# Shaping a minibinder for a DUF4440 protein

The target is a DUF4440 domain-containing protein from Strongyloidea.

Target sequence: MSSSEDAKSILKPILDEYSKALDDGDCDKAAEFYHPDSVLITTGRRCVYGRDEIKKELMEFDEIMGKTTTELSEEHYRMTGDYVIFSADFETTTENVGVIRGAFTQIWKKFGEKYLIIHDMF

Starting binder: SVAMGRLRELKDQAVGIMTNDDATEDDFDDLRDDLKEFFGLFSKEEALALIKQLMQMIKDEIDNHPDLPWNAENIYMVIRIIHRIKKEIE

Every structure and binding outcome here comes from prediction, not measurement.

## Along the binder's fourth helix

Q: The binder's Ala72 only grazes target Phe90 and Arg101. What does A72D do?

A: Computed binding goes down sharply, and the complex can no longer be modelled with confidence. A charged carboxylate may be costly to bury beside an aromatic ring. The starting design remains the incumbent, the best so far.

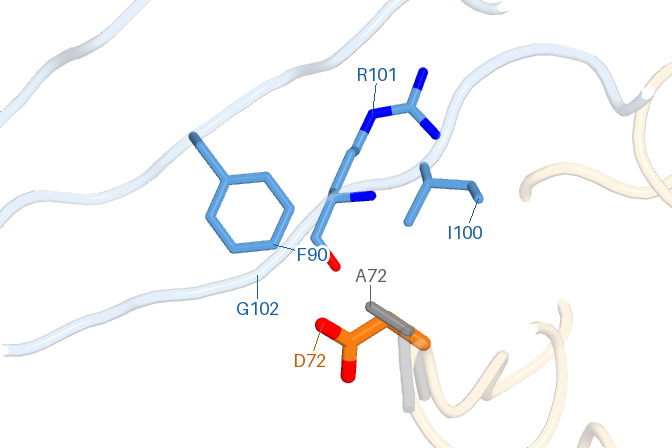
A72D near target Phe90, Ile100, Arg101 and Gly102, with the old side chain gray, the new one orange and target residues blue. These views use one predicted model apiece and draw its polar contacts as dashes; the text counts only contacts that most of the models share.

Q: Binder His83 rests against target Glu63 and Ile64. How does H83R fare?

A: It ranks worse. Arginine keeps the Ile64 contact and forms a salt bridge with Glu63, while binder Tyr76 gains a hydrogen bond to target Glu57. These seemingly favorable contacts do not explain the loss.

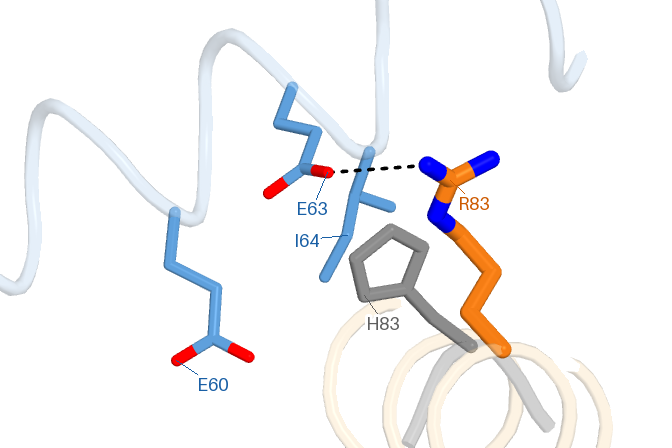
H83R beside target Glu60, Glu63 and Ile64.

Q: Binder Lys87 just reaches target Glu63. What follows from K87A?

A: A predicted loss. Alanine has no lasting contact with the target, so the lysine may have supplied a useful, if loose, attraction to the glutamate.

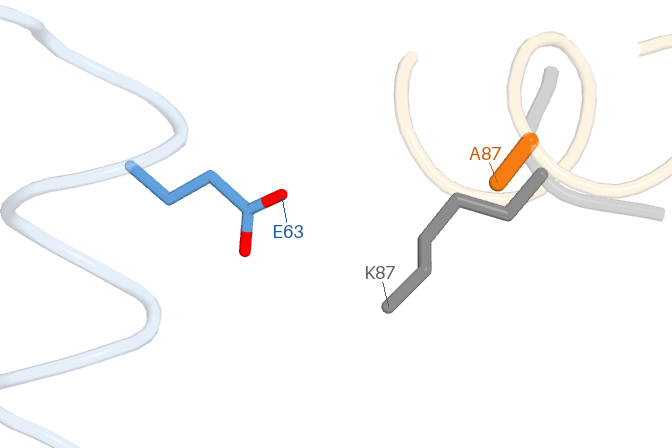
K87A with target Glu63.

## Around the target's Arg101 strand

Q: Binder Pro66, in a loop, has no regular target partner, and Ala72 skims target Phe90 and Arg101. What about P66Y with A72Y?

A: The pair is expected to hurt. Tyr66 brushes Arg101. Tyr72 lies against target Phe90, Ile100, Arg101, Gly102 and Phe122 and hydrogen-bonds to the backbones of Ala103 and Phe122, while binder Asp63 bonds to the backbone of target Val99. The ring may crowd the site, though this step cannot separate the two replacements.

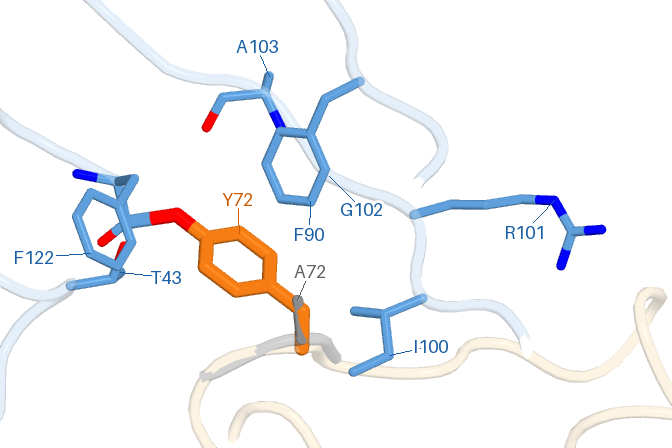
A72Y among target Thr43, Phe90, Ile100, Arg101, Gly102, Ala103 and Phe122.

Q: Ile62, on the binder's third helix, lightly touches target Val97 and Val99, while Pro66 stays clear. How do I62Y and P66E do together?

A: They make a poorer predicted binder. Tyr62 leans on Val99 and hydrogen-bonds to its backbone and to target Arg101; Glu66 finds no partner. Binder Ile75 loses its packing against target Ile100, which may outweigh the new bonds.

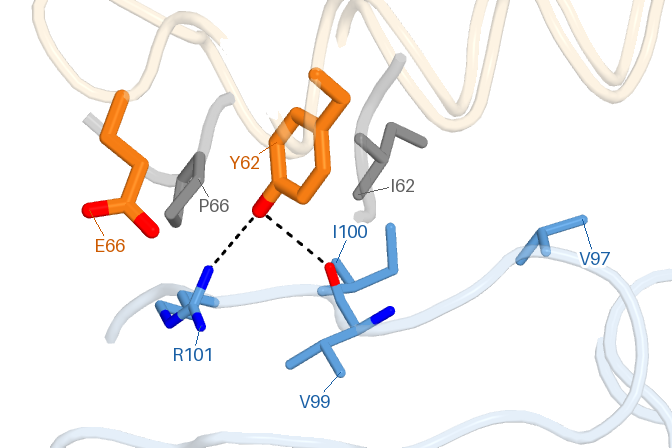
I62Y and P66E with target Val97, Val99, Ile100 and Arg101.

## Facing the target's helix

Q: Binder Ile79 sits against target Ile64 and Val97. What comes of I79A?

A: A large predicted gain, making this the new incumbent. Alanine only brushes the same two residues. Isoleucine is chemically suited to such nonpolar neighbors, so size is the likelier issue: a smaller side chain may let the helix settle more comfortably.

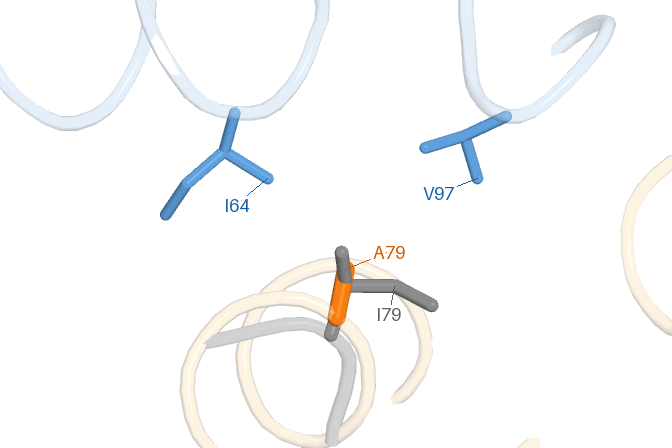
I79A with target Ile64 and Val97.

Q: The backbone of binder Ala23, in a loop, hydrogen-bonds to target Arg45, and binder Arg84 forms a salt bridge with target Glu60. What do A23Q and R84E bring?

A: Computed binding goes down. Gln23 hardly meets Arg45, and Glu84 puts a negative charge beside Glu60, although binder Ile75 picks up target Val97. Repulsion and the missing hydrogen bond are both plausible causes.

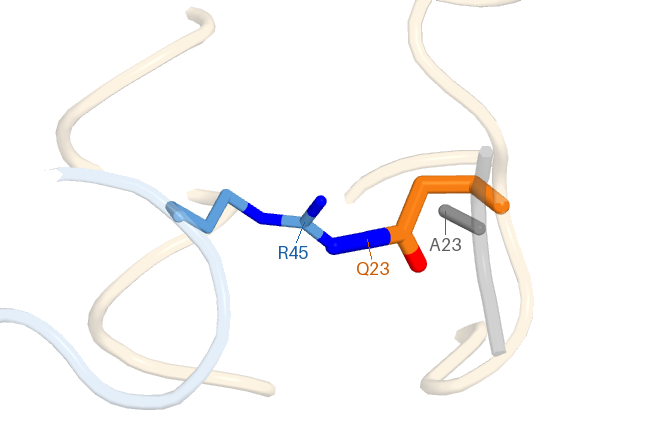
A23Q beside target Arg45.

Q: Binder Tyr76 nestles against target Phe61, Ile64 and Met65. Where does Y76R rank?

A: Worse than the incumbent. Arginine touches target Phe61, Met65 and Phe122, but binder Ala72 loses its packing against target Phe90, and binder Glu73 its salt bridge to target Arg46. This greasy patch probably prefers an aromatic ring to a flexible, charged chain.

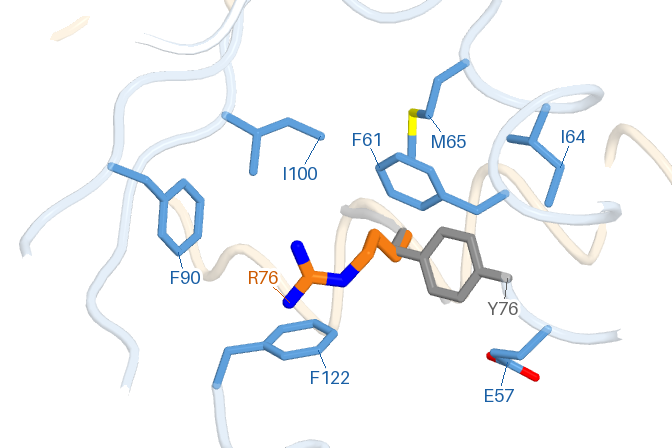
Y76R amid target Glu57, Phe61, Ile64, Met65, Phe90, Ile100 and Phe122.

## The binder's second and third helices

Q: Binder Leu41 has no steady hold on the target, and Asp63 only skirts target Gly98 and Val99. What happens with L41K and D63M?

A: Computed binding goes up, and both replacements join the incumbent. Met63 packs against Gly98 and Val99, while Lys41 stays off the interface. Binder Lys59 gains a hydrogen bond to the backbone of target Glu95, and binder Ile75 reaches target Val97. Methionine plausibly suits this nonpolar stretch better than aspartate, but neither replacement is tested alone.

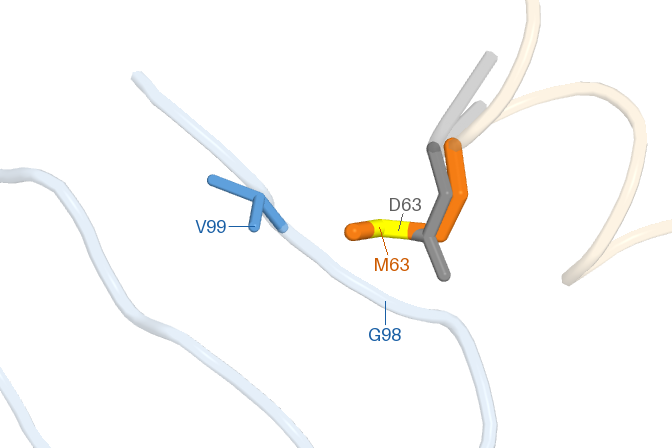
D63M with target Gly98 and Val99.

Q: Phe28, on the binder's second helix, lies against target Arg45. What is the effect of F28V?

A: It is expected to hurt. Valine makes no lasting target contact, and the salt bridge from binder Glu73 to target Arg46 disappears. The side chain is probably too short to reach Arg45.

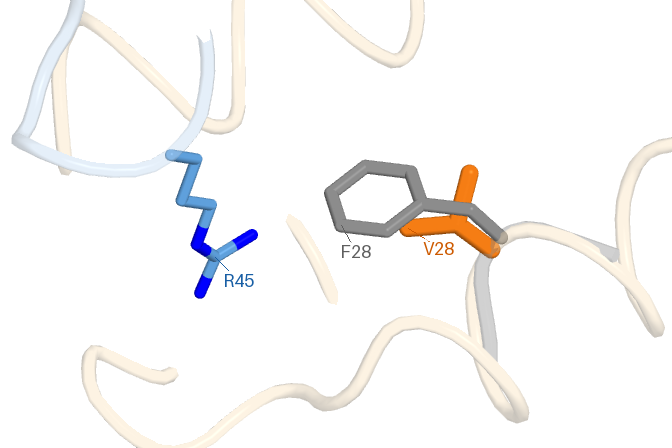
F28V near target Arg45.

## Near the target's Phe90 and Phe122

Q: Binder Glu73 hydrogen-bonds to target Thr42, packs against Thr42 and Arg45, and forms a salt bridge with Arg46. How does E73P compare?

A: It ranks better and is carried forward. Proline trades those contacts for packing against target Phe122, which binder Tyr76 now also meets, and binder Met77 reaches target Thr42. Meanwhile binder Ile75, Tyr76 and Arg80 lose packing against target Val97, Ile64 and Glu60, respectively. Proline often fits near the start of a helix, as here, and its nonpolar ring may suit Phe122.

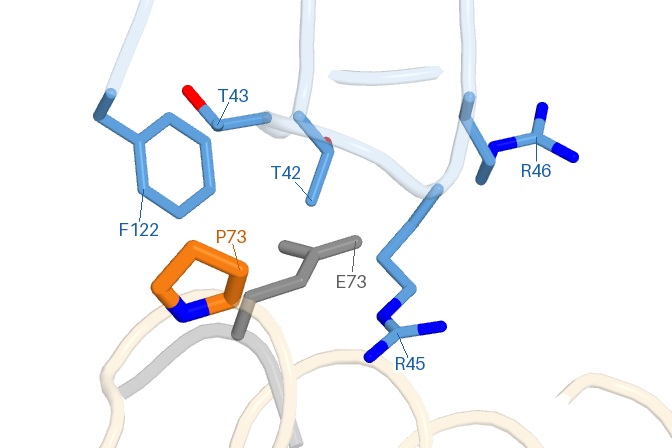
E73P with target Thr42, Thr43, Arg45, Arg46 and Phe122.

Q: Binder Ala72 now rests on target Phe90. Binder Arg80 forms a salt bridge with target Glu60 and lies against Ile64 and the like-charged Arg46. What do A72D and R80I do?

A: The predicted loss is large. Asp72 contacts target Arg101 and hydrogen-bonds to its backbone, while Ile80 keeps only Ile64. Binder Pro73 gains target Thr43, but binder Ala23 and Asn74 lose their bonds to target Arg45, binder Lys59 leaves target Gly98, and binder Arg84 nears the positive Arg46. Aspartate is a likely culprit, given its earlier result alone, though the lost salt bridge may contribute.

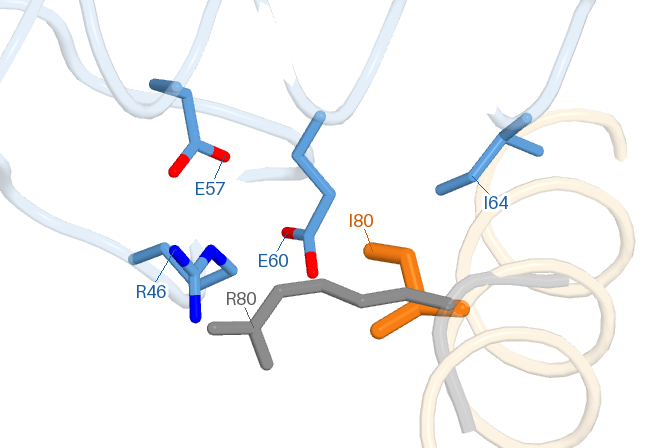
R80I with target Arg46, Glu57, Glu60 and Ile64.

Q: With binder Ala72 still against target Phe90, what about A72L?

A: The design is a poorer predicted binder. Leucine reaches target Phe90, Ile100 and Phe122, and binder Pro73 meets target Thr42. However, binder Tyr76 loses target Met65 and Phe122, and binder Met77 loses Thr42. Even nonpolar bulk here seems to displace neighboring contacts.

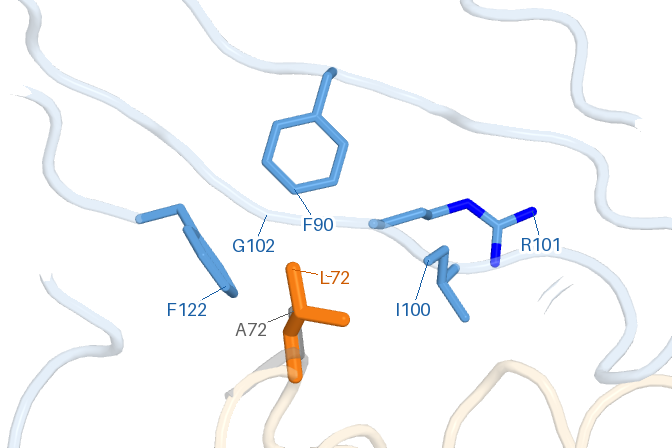
A72L among target Phe90, Ile100, Arg101, Gly102 and Phe122.

## Target Arg45 and the interface's edges

Q: Binder Phe28 still leans on target Arg45. How does F28L fare?

A: Computed binding is about level, and the incumbent stays. Leucine keeps the Arg45 contact, though binder Met77 slips off target Thr42. Set beside valine, this suggests that reach matters more than aromaticity.

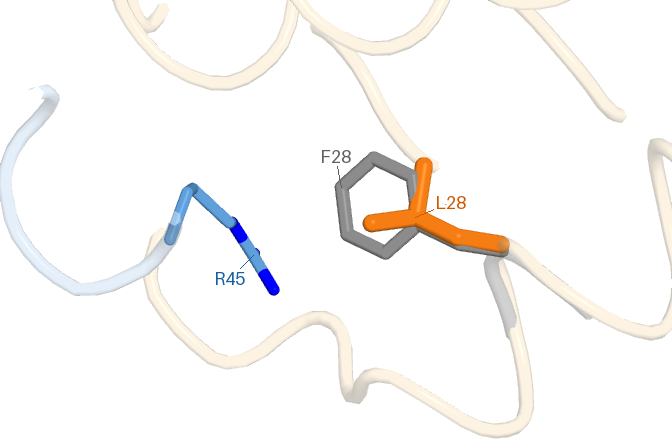
F28L beside target Arg45.

Q: Asn64, on the binder's third helix, has no consistent target contact. What does N64D change?

A: The ranking hardly moves, and the replacement is not kept. Binder Ile62 loses its packing against target Val97, but aspartate itself stays away from the target, which may be why its charge is tolerated.

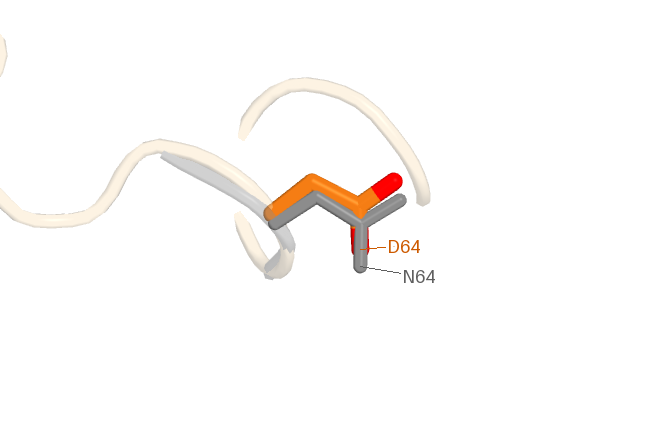
N64D, with no target residue near enough to be drawn.

Q: Binder Ala23 holds target Arg45 through a backbone hydrogen bond. What results from A23T?

A: Roughly a predicted tie, so alanine stays. Threonine preserves the bond, which needs no particular side chain, although its loss in the step containing A23Q shows that it is not guaranteed.

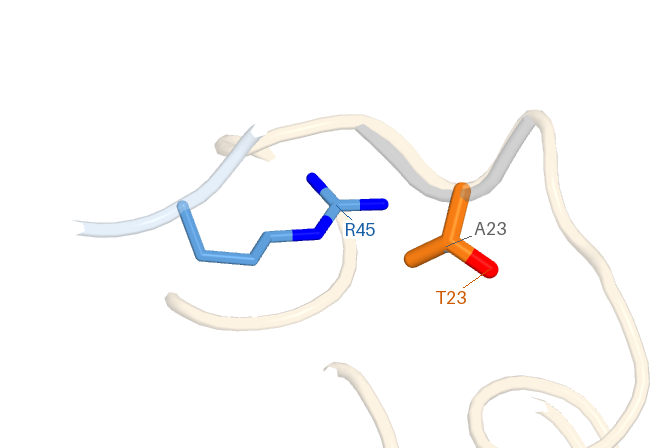
A23T beside target Arg45.

## The whole interface

The best design carries L41K, D63M, E73P and I79A. It is a far better predicted binder than the start, with a confidently modelled interface.

Final binder: SVAMGRLRELKDQAVGIMTNDDATEDDFDDLRDDLKEFFGKFSKEEALALIKQLMQMIKDEIMNHPDLPWNAPNIYMVARIIHRIKKEIE

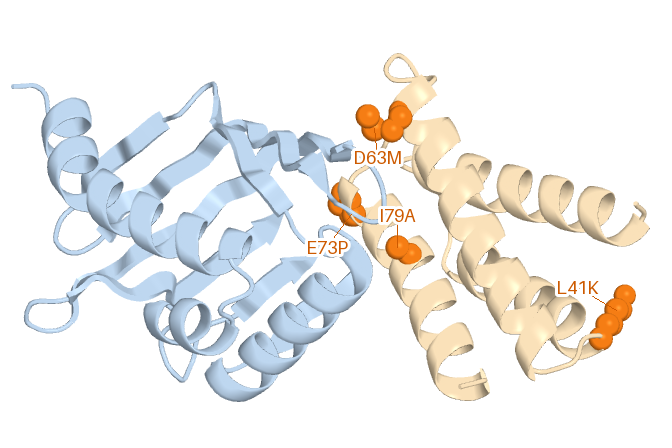
The final complex, with the target pale blue, the binder pale orange and side chains that differ from the start as orange spheres.

The binder's fourth helix carries most of the modelled interface. There the predictions favor a small Ala72 against target Phe90, Pro73 against target Phe122, an aromatic Tyr76 on target Phe61 and Met65, and a small Ala79 near target Ile64 and Val97. Further along, they favor keeping binder His83 and the positive Arg80, Arg84 and Lys87 near target Glu60 and Glu63, though neither arginine is tested alone.

On one flank, target Arg45 takes hydrogen bonds from binder Asn74 and the backbone at position 23, and appears to want a side chain with the reach of phenylalanine or leucine at binder position 28. On the other, binder Met63, favored together with Lys41, covers target Gly98 and Val99.

The predictions argue against aspartate or bulk at binder position 72, isoleucine at 79, arginine at 76 or 83, and short side chains at 28 or 87. Overall, they appear to reward a comfortable fit more than added contacts.